Designing a minibinder against NmFic

The binder covers a mixed surface of helices and loops on NmFic, a bacterial adenosine monophosphate-protein transferase. Arginines and acidic side chains lie there among nonpolar patches and exposed backbone. Every structure and outcome here is computed, and none has been checked by experiment.

The target sequence: MSKIVGEPYGATPLDPDELKGLKHKHVRTRGQLDELEQFNIQEGLKWLNQLKKVELFCDSFARELHEKLFGQVWDWAGTFRLTEKSIGIVPYQIPVQLRQLLDNARYWVEHQTYSPLEFAARFHHKLVFIHPFPNGNGRHARIMADTVLTKVLGQKPIDWAGGFDIQRMSSRRTQYIEALRAADGGDIGPLLAFVS

The starting binder, 86 residues long: MSEEDLKQLIAAARGDDEPFSDMSEETREVLRDVFSRIEDGRLTESEVKRARKLLRELLREGDLDEETREAIEELFDYVKYLAYLN

Here is the predicted structure of the unmutated complex.
């Protein structure tokens, strides 16, 4: 068993198919893994901030962003998952559904179908619903929405955490989760309130 | 599942009996284990799967009154969505 798949109370084992792609074989704890990912994500955000003109609404960008955020840690970064997860669409539909979302997003921006925040809420929700990658989809989808807001729509990024740690139990975390659950059921209202 | 519903179930798991006064100690132990996993701030797919497995076993094999069963069913569905954080 991998050193990072532990059983002590509070320890968090990794999904086996995620774990086999871990580049850092000496990582022993979830905390060590989180630190490695946080450093990688910060490097990815620097890369993203320095990008000149780039087409955001294509599969290759969505995949390249994921690779930049996670590719120092995970071999599978930037590649679509091949296995079913607790959430997300069936894997074989990912390329088609992601392309449809990106085409829709381009249309929404070009035609101002939604306000910037409603666009961000809808775009973010569809990305996490598709759940394209083995892991990191939440962070990736939040960054994707913020990137369109800042680089295309001239807006500030969303304050997802609202002064909390969104990874820990809080009223903010519960609000976010229930908003996504409502959006899965067709009601975007709670998520729109959340991002506003 | 509302934040208040979640807090009520957490309190019940810790031994505060309202409104789940008939909850067995076995059920409380399982719920405490689940809540430790989801309160900790580390929510991988494996954490979600493991928490849901515990809740599924409880729903299938537990001696639950209707109110407790409904709350656990809501928690079971809610925990799936915690994967969106990751």
């Amino acid at each position: 068993m991998s050193k990072i798949v532990g059983e002590p109370y509070g320890a968090t084992p990794l999904d086996p198919d995620e774990l086999k792609g871990l580049k850092h074989k000496h990582v022993r704890t979830r905390g060590q893994l989180d630190e490695l990912e946080q450093f990688n994500i910060q490097e990815g955000l620097k890369w993203l901030n320095q990008l000149k003109k780039v087409e955001l609404f294509c599969d290759s960008f969505a995949r390249e962003l994921h690779e930049k955020l996670f590719g120092q840690v995970w071999d599978w970064a930037g590649t679509f998952r091949l296995t079913e997860k607790s959430i997300g669409i069936v894997p074989y539909q990912i390329p088609v559904q992601l392309r449809q979302l990106l085409d829709n997003a381009r249309y929404w921006v070009e035609h101002q179908t939604y306000s910037p925040l409603e666009f961000a809420a809808r775009f973010h929700h569809k990305l996490v619903f598709i759940h394209p990658f083995p892991n990191g989809n939440g962070r990736h989808a939040r960054i994707m929405a913020d990137t369109v807001l800042t680089k295309v729509l001239g807006q500030k990024p969303i304050d997802w955490a609202g002064g909390f740690d969104i990874q820990r139990m809080s009223s903010r975390r519960t609000q976010y989760i229930e908003a996504l659950r409502a959006a899965d059921g067709g009601d975007i209202g709670p998520l729109l309130a959340f991002v506003s | 599942m509302s934040e208040e519903d979640l807090k009520q179930l957490i309190a019940a798991a810790r031994g505060d009996d309202e409104p789940f006064s008939d909850m067995s100690e076995e059920t409380r132990e399982v719920l405490r284990d689940v809540f430790s996993r989801i309160e900790d701030g580390r929510l991988t797919e494996s954490e979600v799967k493991r928490a849901r497995k515990l809740l599924r076993e409880l729903l299938r094999e537990g001696d639950l009154d209707e109110e407790t069963r409904e709350a656990i069913e809501e928690l079971f569905d809610y925990v799936k969505y915690l994967a969106y954080l990751n």

The binder starts with its fourth helix against the target's Ile87, Ile177 and Arg181, its first helix near the target's Met169, and its third beside the target's Ser86. All edits are to the binder, and each variant is compared with the parent, the best design so far.

What do E45T and L82S do to the strength of the complex? Nothing notable is predicted, and the parent stays. In the third helix, Thr45 still touches the target's Lys85 but lacks the glutamate's hydrogen bonds to Ser86. In the fourth, Ser82 only grazes the target's Ile177, where leucine packs. A new backbone hydrogen bond from the binder's Gly41 to the target's Arg173 may compensate.

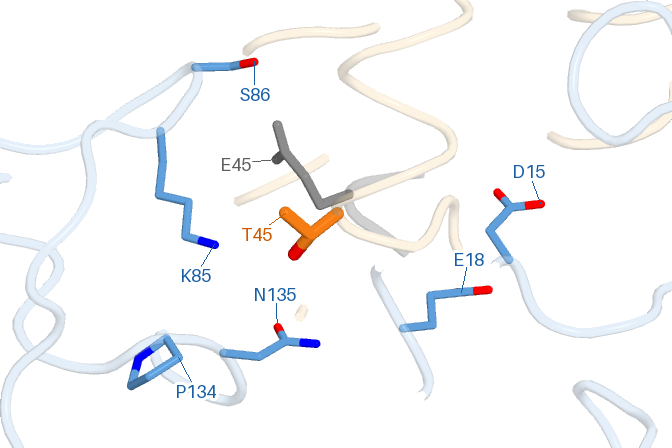
E45T near the target's Lys85 and Ser86, with the old side chain gray, the new one orange and target residues blue. Here and below, any dashes link polar atoms that lie close in one sampled model; the text counts only contacts that most of the models share.

Are K80N and Y84W gain-of-affinity substitutions? No, predicted affinity falls sharply. In the parent's fourth helix, Lys80 rests on the target's Ser86 and Ile87, while Tyr84 meets the target's Ile87, Val128 and Leu180 and hydrogen-bonds to Asp184. The variant has no reliable placement on the target. Tryptophan may be too bulky, but neither edit is tested alone.

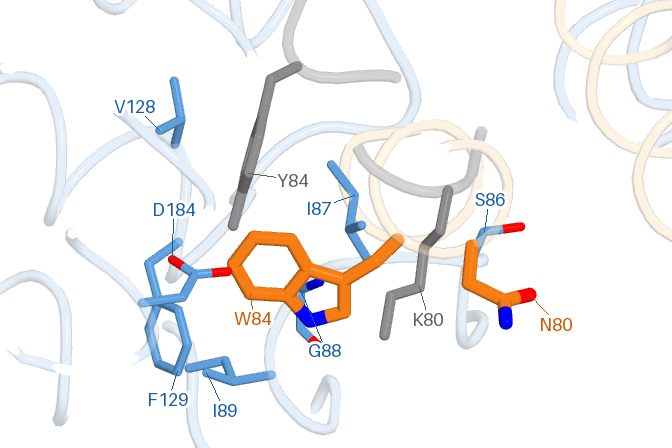
Y84W and K80N laid onto the parent's pose, near the target's Ser86, Ile87, Val128 and Asp184.

Should E45D and E74D be avoided? No, they boost predicted binding, and both enter the parent. Each shortens an acidic side chain by one carbon. Asp45 keeps the hydrogen bonds to the target's Ser86, and Asp74, in the fourth helix, keeps the salt bridge to the target's Arg181. The contacts hardly change, so they leave the gain unexplained.

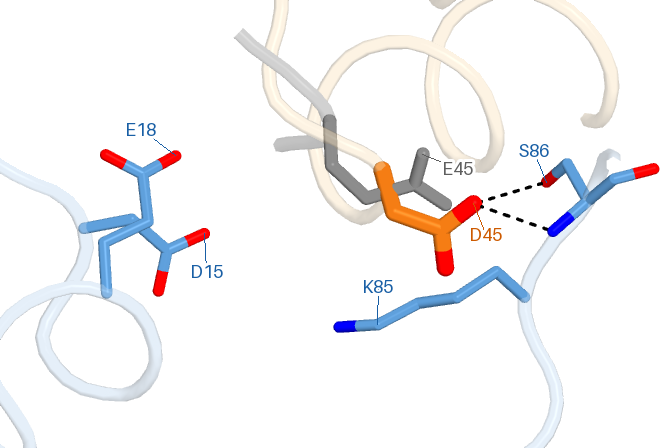
E45D beside the target's Lys85 and Ser86.

How do D45A and Y81N affect the complex? They weaken it greatly in the prediction. Ala45 cannot make the aspartate's hydrogen bonds to the target's Ser86. In the fourth helix, Asn81 trades the tyrosine's packing and hydrogen bond at the target's Asp184 for contacts with Ile177 and Arg181. The binder shifts, losing salt bridges to the target's Arg168 and Arg181. Either edit could be responsible.

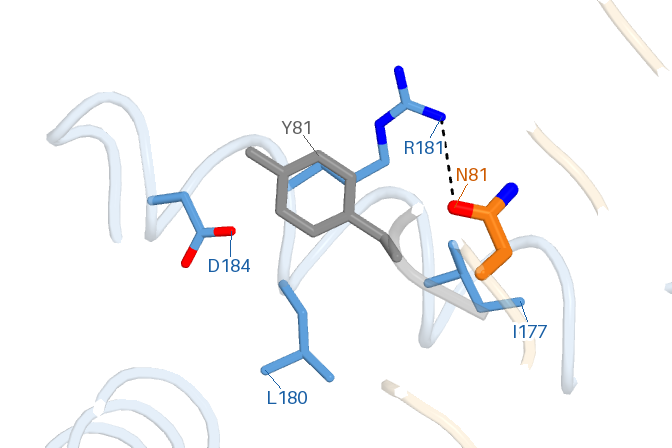
Y81N among the target's Ile177, Leu180, Arg181 and Asp184.

Do E3K and Y81F raise affinity? No, computed affinity is far lower. Lys3 reverses a charge in the first helix, where glutamate touches the target's Ser171. Phe81 lacks the hydroxyl that bonds to the target's Asp184. The binder shifts, and neither new residue holds a stable contact. Both replacements of Tyr81 lose that bond, which suggests it matters, although each comes with another edit.

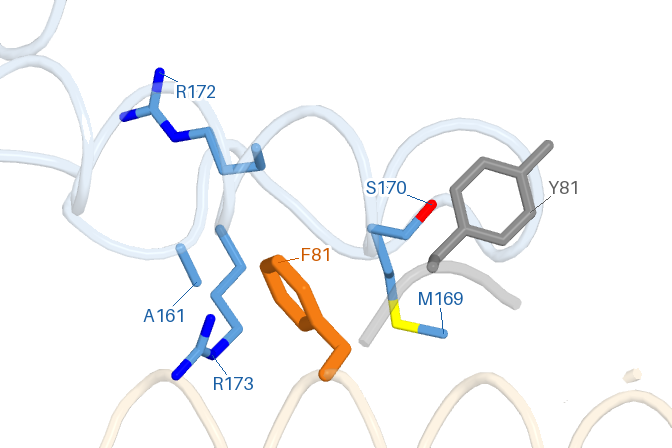
Y81F with the parent laid onto the new pose, near the target's Met169, Ser170 and Arg173.

Should L6E be avoided? Not necessarily; it is predicted to be neutral, and the parent stays. In the first helix, Leu6 only brushes the target's Thr174, whereas Glu6 hydrogen-bonds to it and packs against Met169. The cost of drawing a charge away from water may cancel the benefit.

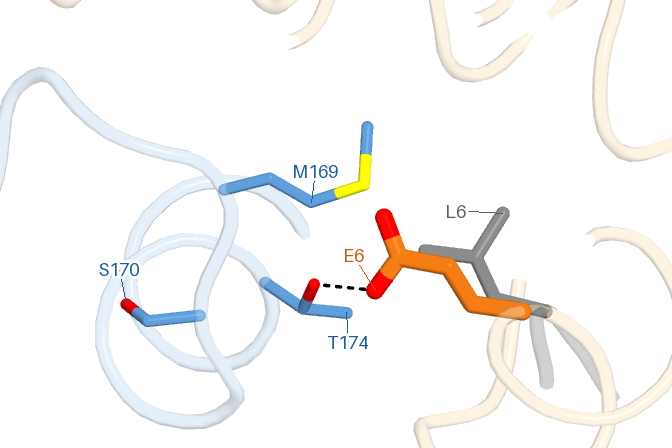
L6E beside the target's Met169 and Thr174.

What does E3Y do to the strength of the complex? It is predicted to strengthen it, and the edit is carried forward. Glu3 touches only the target's Ser171, while Tyr3 spreads across Met169, Ser170, Ser171 and Thr174. The binder's Leu6 also settles against the target's Met169. The broad ring probably covers this uncharged patch better than a carboxylate does.

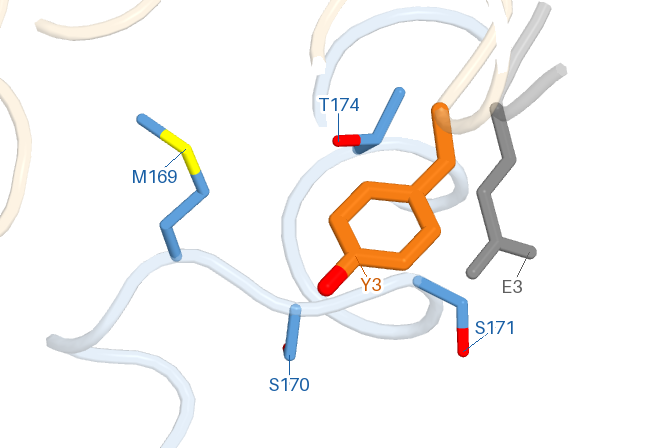
E3Y against the target's Met169, Ser170, Ser171 and Thr174.

Is I10Y a gain-of-affinity substitution? No, predicted affinity is about the same, and the edit is not kept. Further along the first helix, Ile10 packs against the target's Met169, but Tyr10 finds no lasting contact. The binder's Leu6 also leaves that methionine, which suggests this packing is dispensable.

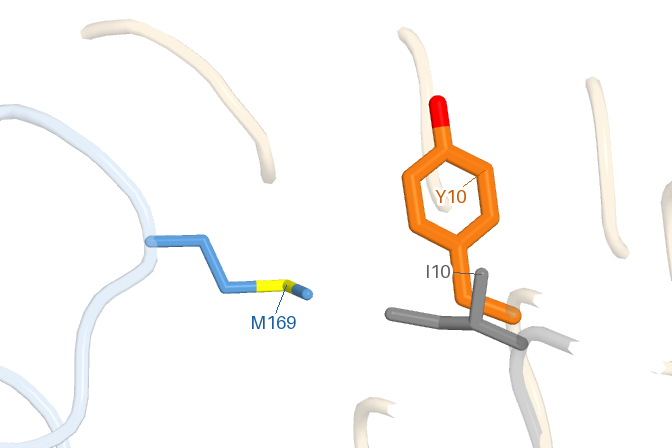
I10Y near the target's Met169.

Is R42N an edit to avoid? Not necessarily; modelled binding holds level, and the parent stays. Arg42, in the loop after the second helix, forms salt bridges with the target's Asp34 and Glu37 but also lies near the positive Arg139. Asn42 still packs on the target's Arg139 and Gln167. Losing attraction and repulsion together may roughly balance out.

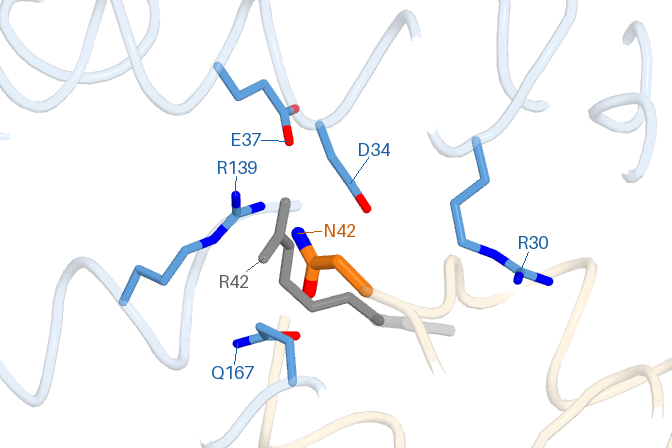
R42N among the target's Asp34, Glu37, Arg139 and Gln167.

What do L85Y and N86D do to the complex? They weaken it, by prediction. At the binder's C-terminal end, Leu85 packs on the target's Arg173, Tyr176 and Ile177. Tyr85 keeps Tyr176 from that set and reaches the target's Ile166 instead. Asp86 gives up the asparagine's hydrogen bond to the target's Asn135 and bonds to the backbone of Asn137 and Gly138. The ring may fit poorly, though the added charge could also contribute.

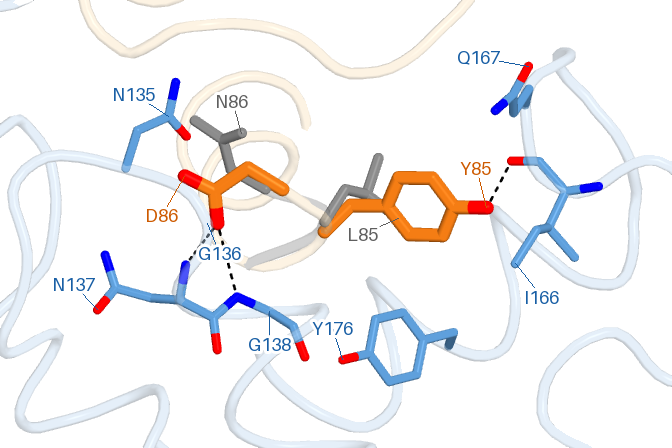
L85Y and N86D near the target's Asn135, Asn137, Gly138, Ile166 and Tyr176.

Do D33E and R42Q improve affinity? No, computed affinity is essentially unchanged, and neither is kept. Binder position 33, in the second helix, has no stable target contact with either acid. Gln42 replaces the arginine's salt bridges with hydrogen bonds to the target's Arg139 and, through its own backbone, Arg30. Again, a neutral polar residue seems adequate here.

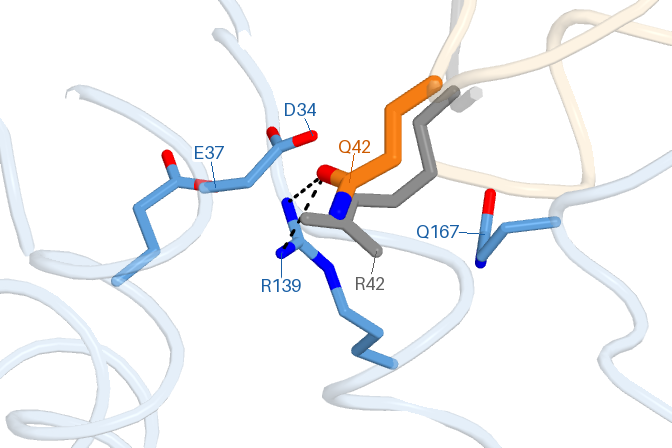
R42Q among the target's Asp34, Glu37, Arg139 and Gln167.

Should K80I and L85F be avoided? As a pair, yes; predicted binding drops. Ile80 touches the target's Ser86 and Ile87 just as lysine does. Phe85 keeps the target's Arg173 and Tyr176 but exchanges Ile177 for Ile166. Both aromatic replacements accompany a decline, so leucine's branched shape may suit this site better, though neither is tested alone.

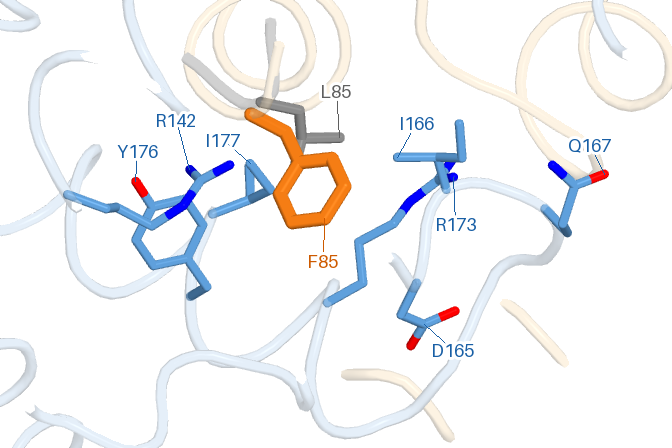
L85F among the target's Ile166, Arg173, Tyr176 and Ile177.

How do R50L and Y78M change the strength of the complex? The prediction shows little change, so the parent stays. In the third helix, Leu50 loses the arginine's salt bridge to the target's Asp15, although the binder's Ser46 now hydrogen-bonds there. In the fourth, Met78 gives up the tyrosine's hydrogen bond to the target's Thr174 and only skims Ile177. Neither original side chain appears essential.

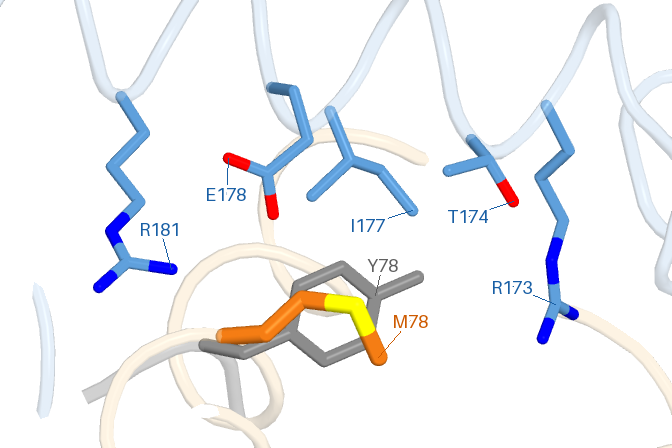
Y78M near the target's Thr174, Ile177, Glu178 and Arg181.

Are Y78D and Y84A gain-of-affinity substitutions? Together, yes; predicted affinity improves, and both join the parent. Asp78 loses the hydrogen bond to the target's Thr174 but keeps Ile177 and forms a salt bridge with Arg181, despite the nearby negative Glu178. Ala84 gives up the ring's packing and its bond to the target's Asp184, while its backbone hydrogen-bonds to the target's Arg142. The new charge pair, a less crowded helix end, or both could explain the gain.

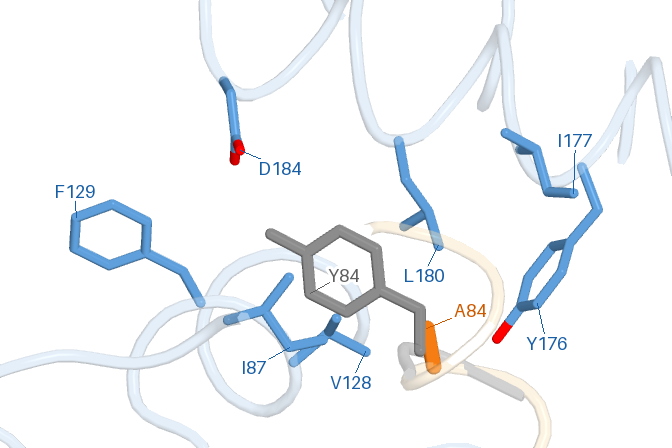
Y84A near the target's Ile87, Val128, Leu180 and Asp184.

Are G41P and S46R best avoided? In combination, yes; modelled binding drops. In the loop after the second helix, Pro41 touches the target's Arg168 but loses the glycine's backbone hydrogen bond to Gln167. In the third helix, Arg46 replaces serine's hydrogen bonds to the target's Asp15 with salt bridges to Asp15 and Asp17. The binder's Glu39 and Asp40 lose their bonds to the target's Met169 and Arg168, respectively.

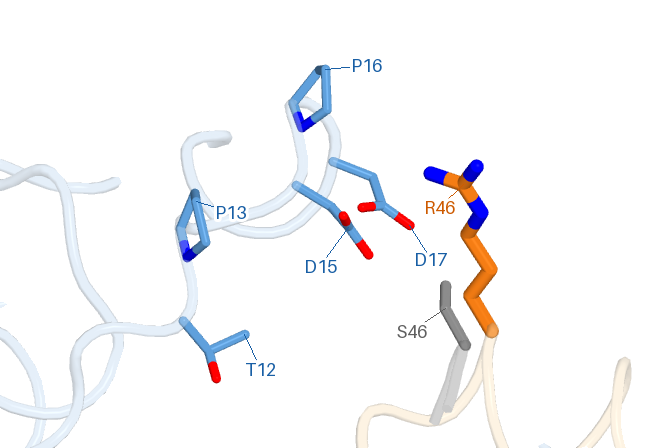
S46R beside the target's Asp15 and Asp17.

What does G41P alone do to the complex? Nothing notable is predicted, and the parent stays. Pro41 packs on the target's Gln167 and Arg168, perhaps making up for the same lost bonds from binder residues 39 to 41. The previous decline therefore probably comes from Arg46, alone or combined with proline, despite its salt bridges.

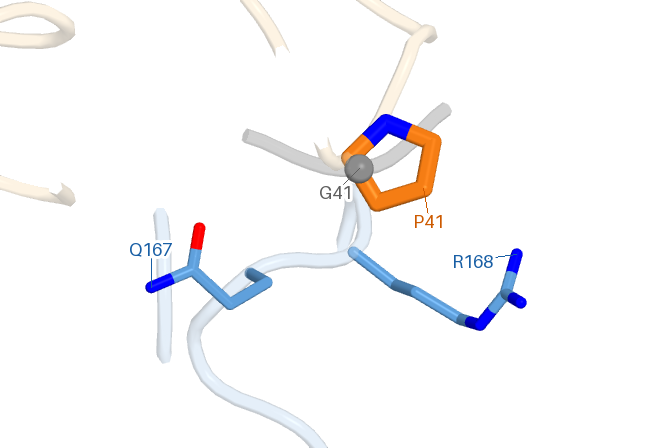
G41P beside the target's Gln167 and Arg168.

Do R37K and D45N increase affinity? No, they reduce predicted affinity. In the second helix, Lys37 gains a salt bridge to the target's Glu7, where arginine has no lasting contact. Asn45 removes a repulsion with the target's Asp15 and still bonds to the backbone of Ser86, but loses the bond to its side chain. The binder's Gly41 and Arg42 also lose bonds to the target's Gln167 and Glu37, respectively. The cost cannot be assigned to either edit.

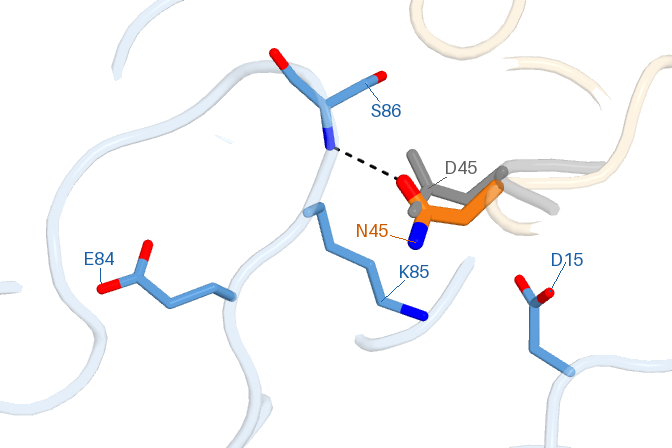
D45N near the target's Asp15, Lys85 and Ser86.

Should S2T be avoided? Yes, predicted binding drops steeply. Near the binder's N-terminus, Ser2 hardly reaches the target's Thr174, and Thr2 makes no stable contact. The binder's Met1 loses its backbone hydrogen bond to the target's Glu178, and its Tyr3 leaves the target's Ser170 and Ser171. The added methyl may displace the start of the helix, but the contacts do not fully explain so large an effect.

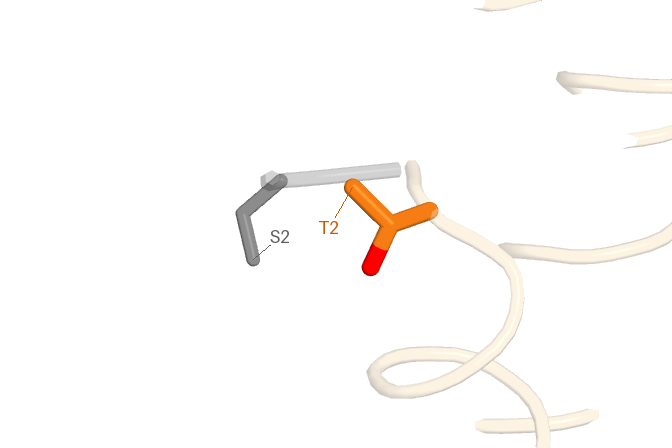
S2T with the parent laid onto the new pose and no target residue close enough to draw.

The best design carries E3Y, E45D, E74D, Y78D and Y84A. It is predicted to bind far better than the start, with a confidently modelled interface.

Its sequence: MSYEDLKQLIAAARGDDEPFSDMSEETREVLRDVFSRIEDGRLTDSEVKRARKLLRELLREGDLDEETREAIEDLFDDVKYLAALN

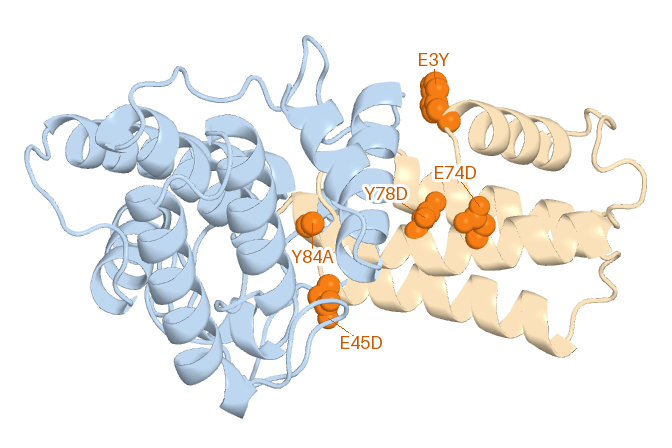
The final complex, with the target pale blue, the binder pale orange and the side chains that differ from the start as orange spheres.

Against this target, the predictions favor a binder whose fourth helix sets Asp74, Asp77 and Asp78 around the target's Arg181. They favor binder Tyr81 bonded to the target's Asp184, a small residue at 84 when paired with Asp78, and binder Leu85 against the target's Arg173 and Tyr176. Elsewhere, they favor binder Tyr3 over the target's Ser170, Ser171 and Thr174, and a short acid at binder position 45 facing the target's Ser86. Binder positions 6, 10, 41 and 42 tolerate the replacements tried.

The clearest edit to avoid is S2T. Replacing the binder's Tyr81, or placing tryptophan at 84, an aromatic ring at 85 or arginine at 46, also looks unfavorable in the predictions, though that evidence comes from paired edits.